The target was an AfsR/SARP family transcriptional regulator from an unclassified Streptomyces, possibly a single domain of the protein.

Target sequence: MEHEESLRFEILGPLRATLGPSELDLGFPQQRALLALLLVRAGRPVPAGEIVAVLSSEGAAPSAMNVVRRYVGSLRRLLEPGLPPRAPGRRLSRGADGYRLEAAEDEVDSAQIQGSDQAGQA

Starting nanobody, numbered sequentially along the chain: QVQLQESGGGLVQAGGSLRLSCAASGYIRYFLFMGWYRQAPGKEREFVAAILSAGRTFYADSVKGRFTISRDNAKNTVYLQMNSLKPEDTAVYYCAALVVLPDLVYYWGQGTQVTVSS

Folding the sequences together gives this model.
Amino acid sequence: MEHEESLRFEILGPLRATLGPSELDLGFPQQRALLALLLVRAGRPVPAGEIVAVLSSEGAAPSAMNVVRRYVGSLRRLLEPGLPPRAPGRRLSRGADGYRLEAAEDEVDSAQIQGSDQAGQA
Amino acid sequence: QVQLQESGGGLVQAGGSLRLSCAASGYIRYFLFMGWYRQAPGKEREFVAAILSAGRTFYADSVKGRFTISRDNAKNTVYLQMNSLKPEDTAVYYCAALVVLPDLVYYWGQGTQVTVSS
Repeated sequence: MEHEESLRFEILGPLRATLGPSELDLGFPQQRALLALLLVRAGRPVPAGEIVAVLSSEGAAPSAMNVVRRYVGSLRRLLEPGLPPRAPGRRLSRGADGYRLEAAEDEVDSAQIQGSDQAGQA
Repeated sequence: QVQLQESGGGLVQAGGSLRLSCAASGYIRYFLFMGWYRQAPGKEREFVAAILSAGRTFYADSVKGRFTISRDNAKNTVYLQMNSLKPEDTAVYYCAALVVLPDLVYYWGQGTQVTVSS
């Protein structure tokens, strides 16, 4: 409670995210795809135009950026509970170069898909 | 739709090597990763190795140090170099890819048999 809950991701099997003991409900298909895209790029910004190009299959609407912002907001609420409305995310942030998800290497597929982690590092 | 075609399986003696290939074709919007899974008779399919679109690789503990995954982006092809093979590596090896369409979709190849004799 006094420390932030541990956040873990699995992408090599079904996409999953857990915060402490709780598995998160990752929502609609495009929101799940956004999370997956950010995870494979963890620590690096993904330009908003690239997000639109990947997630918008055909005939992207002029308001596609509004859709991306809504998905980002939803993911922030899931991954960083307790953030005030409209607060910038610490895990999922926006900068000049796009959106970035901060996830350490040991937070992605560290526990289950790779078998036992013999280094014991999380 | 995406189609995955494996090749390179076969029979090899323990201690030997094989190289599996998986070529992806069809409509490919965006690969998140490509990888290999295997299934021995009477067992559950298990993860072997994967390479993410950004180049990071993952390996099951049972194959670390012996198997190497690599990718040729120009050909949309991944390879699994399998060295120091053991009878326990005997399985059908499946290529897998995670793509965006716009949902997350896993594609699987038909599998290629690898048999390691002692």

All structures and changes in binding described here were computed, and none was measured.

The first variant carried Y106W in the nanobody's CDR3, where tyrosine had hydrogen-bonded to the backbone of target I11 and G13. It was predicted to bind more tightly than the starting design and became the baseline. Tryptophan lost those bonds but lay against target L12, G13 and A122, suggesting that broader ring contact outweighed them.

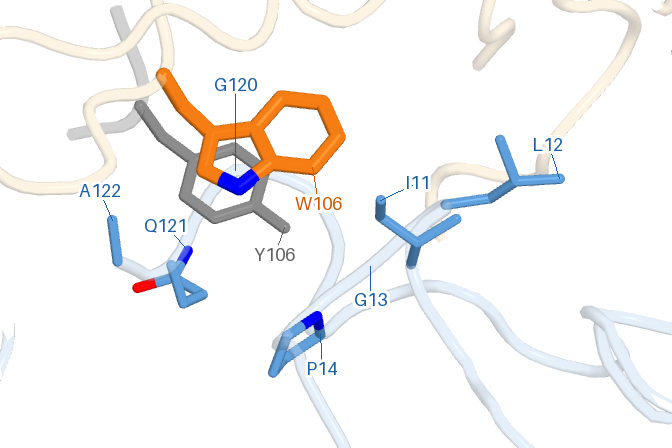
Y106W near target I11, L12, G13 and A122, with the old side chain gray, the new one orange and target residues blue. In every panel, a dashed line is a polar contact in that particular model; a bond that most other predictions lack is treated as absent in the text.

L52E and A54P were combined in CDR2, where L52 had rested on target V40 and A54 had grazed V40, R41 and R44. Predicted binding was greatly reduced, and both were dropped. The complex could not be modelled reliably. A charge beside valine or a proline constraining the loop could each have been responsible.

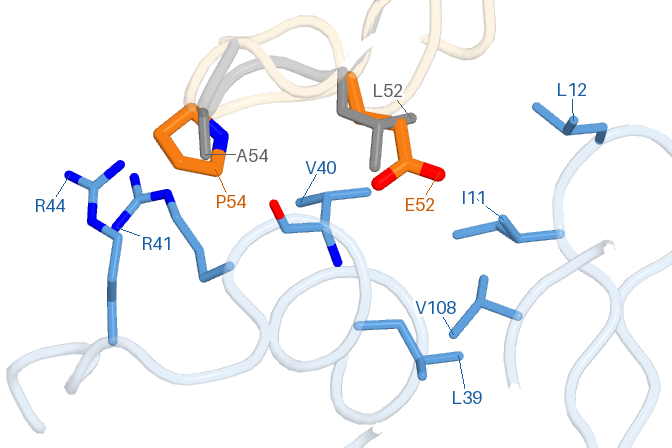
L52E and A54P, overlaid on the earlier design's pose, near target V40, R41 and R44.

P102G removed a CDR3 proline that contacted target L55. Predicted binding was essentially unchanged, and the baseline was kept. Glycine only skimmed target P29, Q30, A33 and S57, while nanobody R29 gained a hydrogen bond to the S57 backbone. The proline contact appeared dispensable.

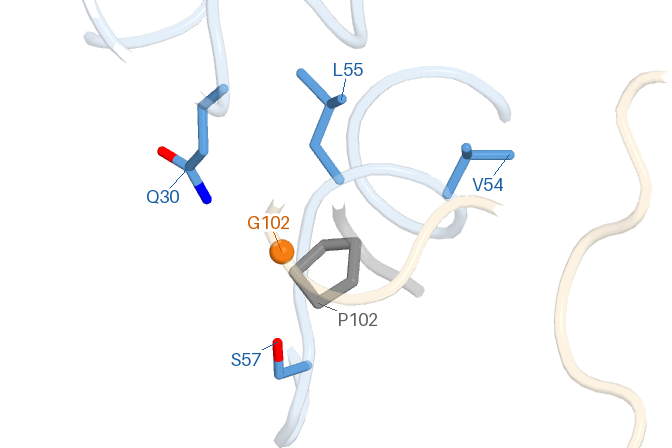
P102G beside target Q30, V54, L55 and S57.

L32Y in CDR1 was paired with F58W in CDR2. L32 had sat against target A36, L37 and V40, and F58 against L12, V108 and D109. The variant ranked far worse and was discarded. No dependable binding arrangement emerged, perhaps because one or both larger side chains did not fit.

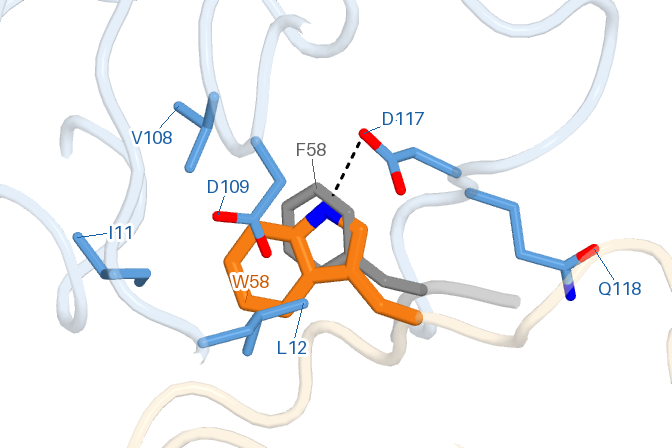
F58W with target L12, V108 and D109.

Y30N replaced a CDR1 tyrosine lying on target A53 and V54, and D103R reversed a CDR3 charge next to target P29. The pair ranked about level with the baseline and was not adopted. N30 hardly reached V54, R103 still met P29, and nanobody V100 and P102 gained contacts with target A33 and Q30, respectively. Losses and gains may have cancelled.

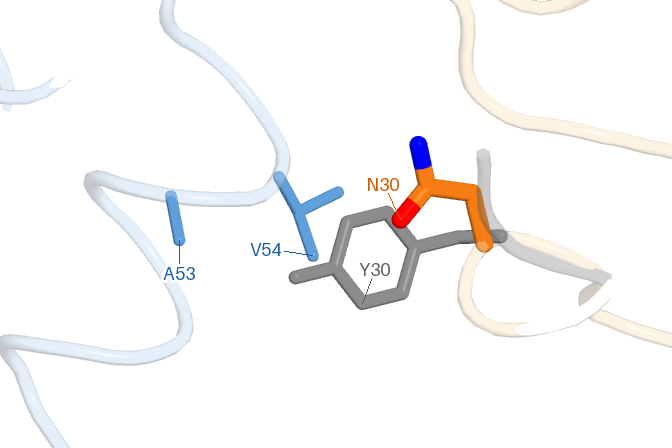
Y30N beside target A53 and V54.

The next variant combined A54T, at the alanine bordering target V40, R41 and R44, with D103E, at the aspartate touching target P29. Predicted binding was improved, and both entered the baseline. The nanobody shifted, T54 settled against V40, E103 retained P29, and nanobody P102 reached target Q30. Slightly larger side chains may have filled the interface better, although their contributions could not be separated.

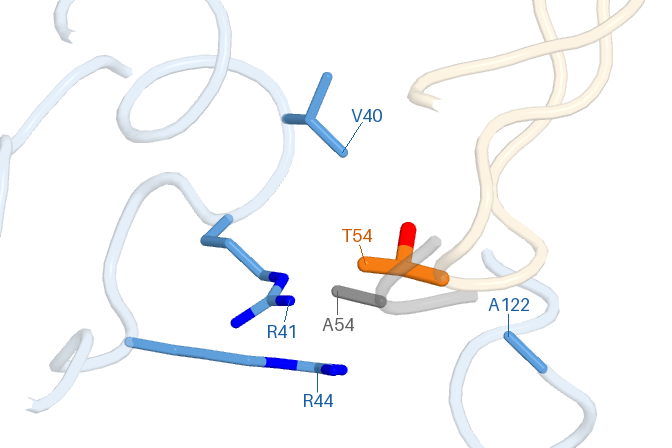
A54T near target V40, R41 and R44.

V100I enlarged a CDR3 residue that touched target V54. Predicted binding was stronger, and the substitution was carried forward. With some movement of the nanobody, isoleucine contacted both A33 and V54 of the target. Its additional carbon probably helped span this nonpolar gap between helices.

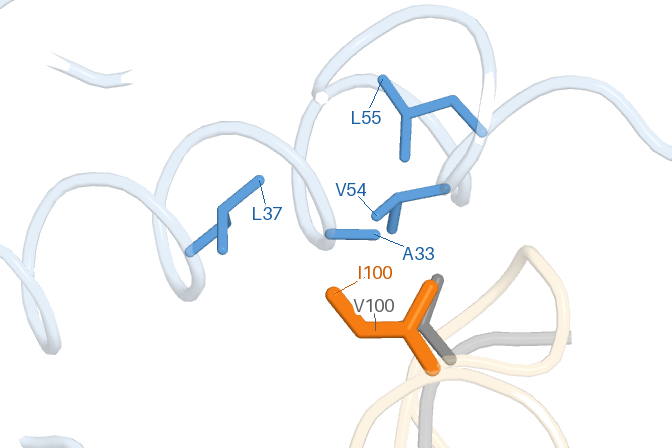
V100I among target A33, L37, V54 and L55.

R56Y and Y59L were introduced in CDR2. R56 had formed a salt bridge with target E105, whereas Y59 had no consistent partner on the target. The variant was predicted to bind much more weakly and was set aside. The nanobody docked differently, with Y56 against target P47 and E50 and L59 loosely near G115 and D117. Losing the salt bridge may have removed an anchor, though an effect of Y59L could not be excluded.

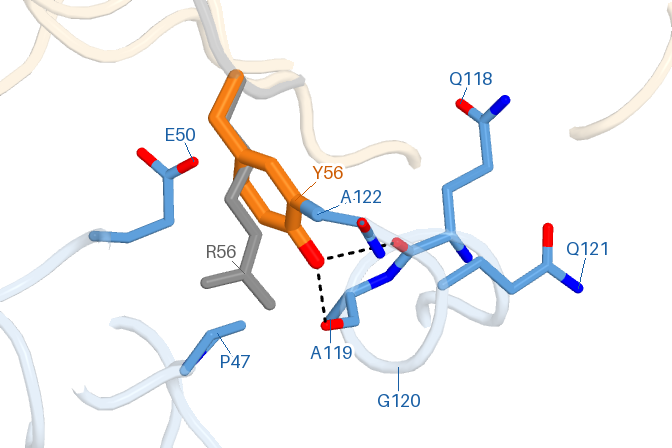
R56Y near target P47 and E50, with the old binder overlaid on the new pose.

A50I enlarged a CDR2 alanine at the edge of target L12, while I100K replaced the isoleucine spanning target A33 and V54. This combination ranked far worse, and neither substitution was kept. The modelled placement was too uncertain to assign contacts. Crowding near L12 and a charge on a nonpolar patch were both plausible causes.

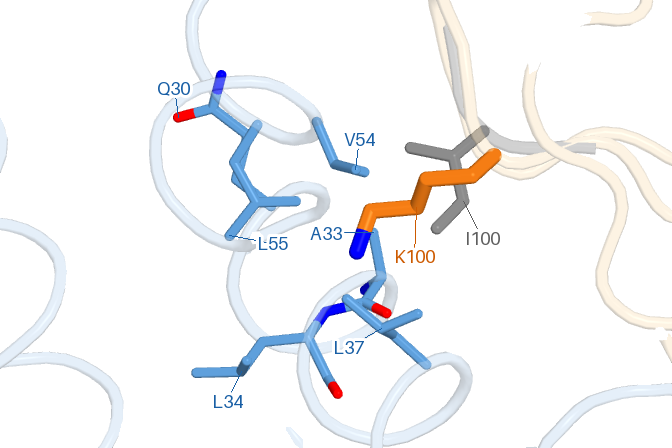
I100K, overlaid on the earlier design's pose, near target A33, L37, V54 and L55.

F58K, at the phenylalanine contacting target L12, was combined with P102G, at the proline contacting target L55. The variant was predicted to bind more tightly and became the baseline. K58 kept the L12 contact and added a salt bridge to target D109, while G102 made only glancing contacts and nanobody T54 lost its hold on target V40. Because P102G alone had been neutral in an earlier baseline, lysine was the likelier contributor, with a chain suited to leucine and a charge suited to aspartate.

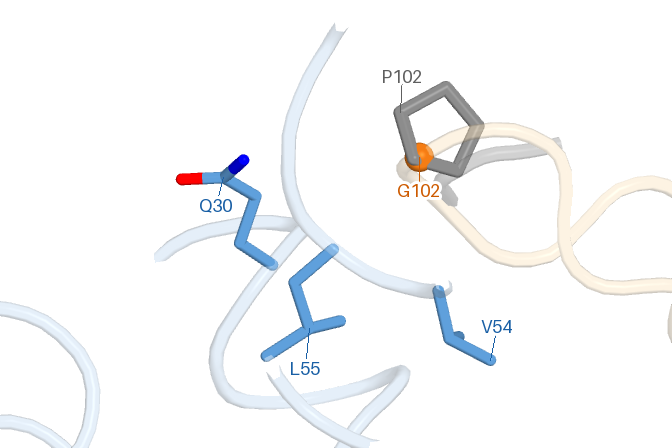
P102G near target Q30, V54 and L55.

L32F altered the leucine on target A36, L37 and V40, and G102S the glycine skirting target Q30, A33, V54 and L55. Predicted binding was much weaker, so the baseline stood. F32 exchanged L37 for target I11 and L39, and S102 remained peripheral. The nanobody moved, separating its F33 from target I11 and breaking the K58 salt bridge. The bulkier ring may have displaced it, although serine was not tested alone.

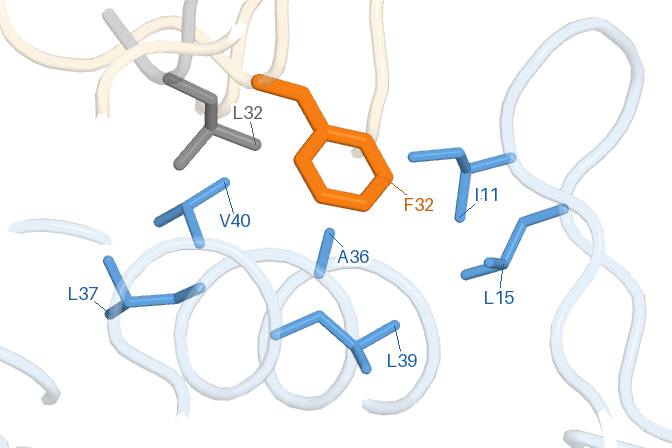
L32F among target I11, A36, L37, L39 and V40.

L98P replaced a CDR3 leucine that only brushed target I11. It ranked worse and was not retained. Proline made no lasting contact, and as the nanobody shifted, its L104 lost target L15 and A33. K58 traded its salt bridge for a hydrogen bond to the backbone of target V108. Proline probably distorted the base of CDR3, with effects beyond its own site.

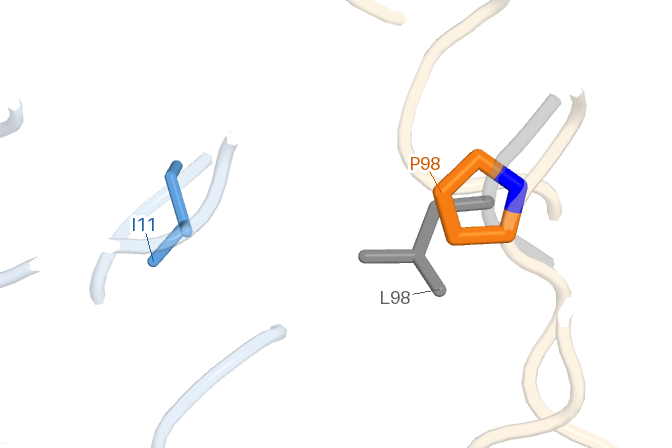
L98P beside target I11.

F33L shortened a CDR1 side chain resting on target I11 and L12. Predicted binding stayed about the same, and the baseline kept phenylalanine. Leucine reached both residues only marginally, and nanobody K58 lost contact with L12. The contacts did not explain why this carried so little cost.

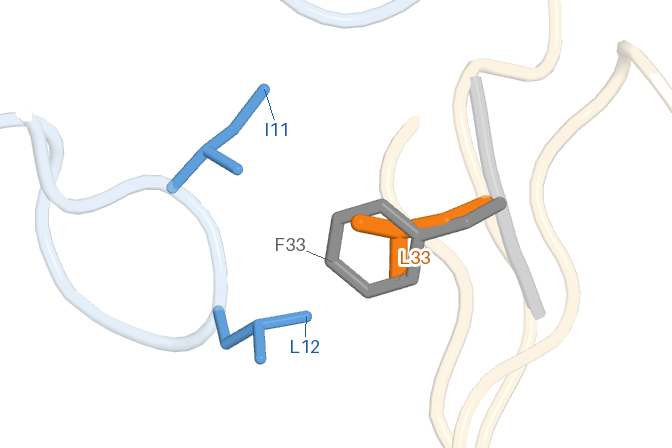
F33L next to target I11 and L12.

L104Y changed the CDR3 leucine nestled among target L15, R32, A33 and A36. Predicted binding was sharply reduced, and leucine was retained. Tyrosine kept L15, R32 and A33 and hydrogen-bonded to R32, but lost A36. The site apparently suited a compact aliphatic side chain, and the new bond did not compensate for a poorer fit.

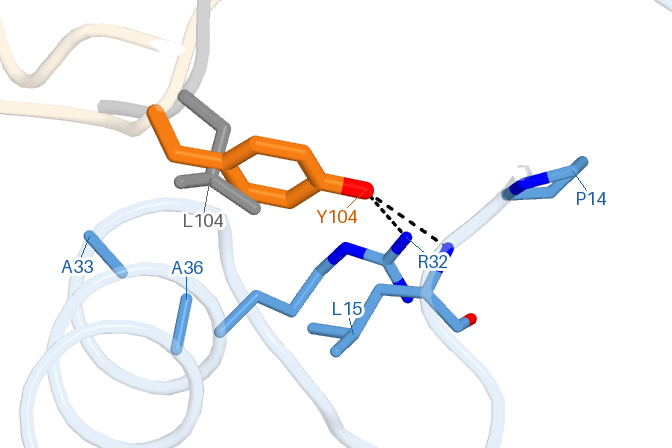
L104Y among target L15, R32, A33 and A36.

L32Y was next paired with W106L, replacing the leucine on target A36, L37 and V40 and the tryptophan on target L12 and G13. The variant ranked far below the baseline and was dropped. Y32 gained target I11 but lost L37, and L106 merely grazed target Q121. The nanobody shifted and lost the K58 salt bridge, along with the side-chain contacts of its Y30 with target A53 and its Y37 with target L12. Excess bulk at position 32 and too little at 106 may both have contributed.

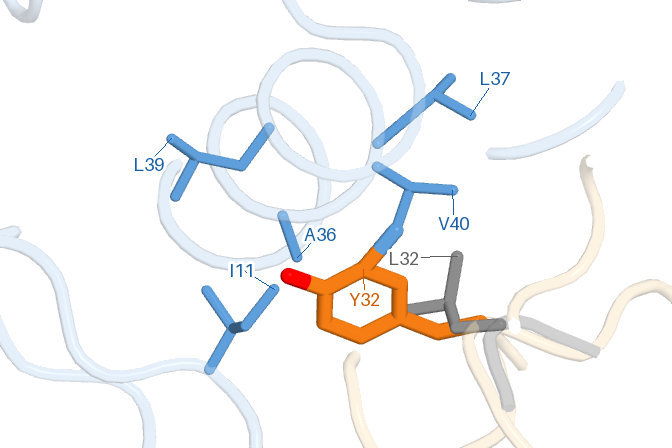
L32Y near target I11, A36, L37 and V40.

A50F and G102M enlarged two lightly engaged residues, the alanine near target L12 and the glycine near target Q30, A33, V54 and L55. The pair was predicted to bind far more weakly and was not adopted. F50 met L12, but the nanobody moved and its Y37 and K58 lost side-chain contact with that residue, while M102 stayed marginal. Phenylalanine may have crowded its neighbours off L12, although the substitutions were not separated.

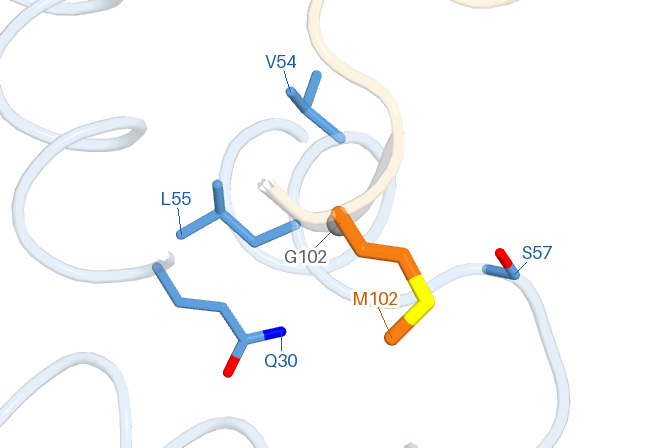
G102M beside target Q30, V54, L55 and S57.

G102I placed a branched side chain at the same glycine, near target Q30, A33, V54 and L55. Predicted binding showed no clear change, and glycine was kept. Isoleucine contacted Q30, and nanobody R29 gained hydrogen bonds to the backbone of target A53 and S56. The position appeared to accept some bulk without benefiting from it.

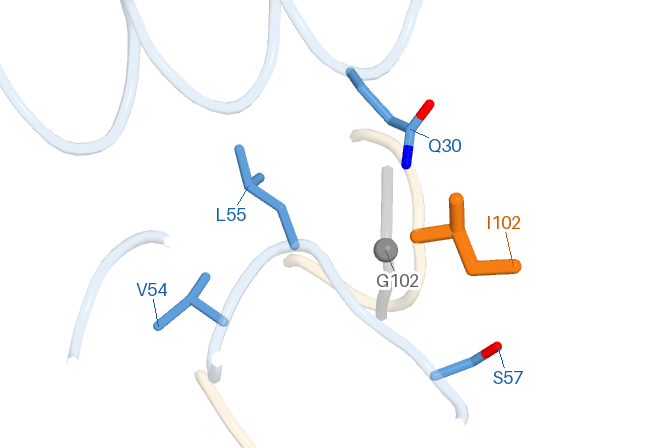
G102I with target Q30, V54, L55 and S57.

The best design carried A54T, F58K, V100I, P102G, D103E and Y106W. It ranked far better than the starting nanobody, and its interface was modelled with confidence.

Final sequence: QVQLQESGGGLVQAGGSLRLSCAASGYIRYFLFMGWYRQAPGKEREFVAAILSTGRTKYADSVKGRFTISRDNAKNTVYLQMNSLKPEDTAVYYCAALVILGELVWYWGQGTQVTVSS

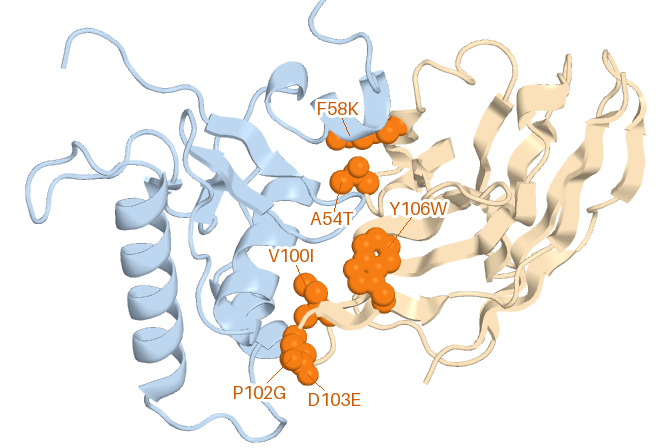
The whole final complex, with the target pale blue, the binder pale orange and side chains that differ from the start as orange spheres.

Overall, the predictions favored aliphatic side chains of moderate size against the target's helices: nanobody L32 on A36, L37 and V40, L52 on V40, I100 on A33 and V54, and L104 among L15, R32, A33 and A36. On the target's I11–G13 loop they favored tryptophan at nanobody position 106, accompanied by F33 and framework Y37 and F47. Positive side chains at 56 and 58 paired with target E105 and D109. Position 102 tolerated proline, glycine or isoleucine, and position 33 tolerated leucine.

The predictions most directly disfavored tyrosine at nanobody position 104 and proline at 98. Aromatics at 32, larger residues at 50, charges at 52 or 100, proline at 54 and loss of R56 also appeared best avoided, though each was seen only alongside another substitution.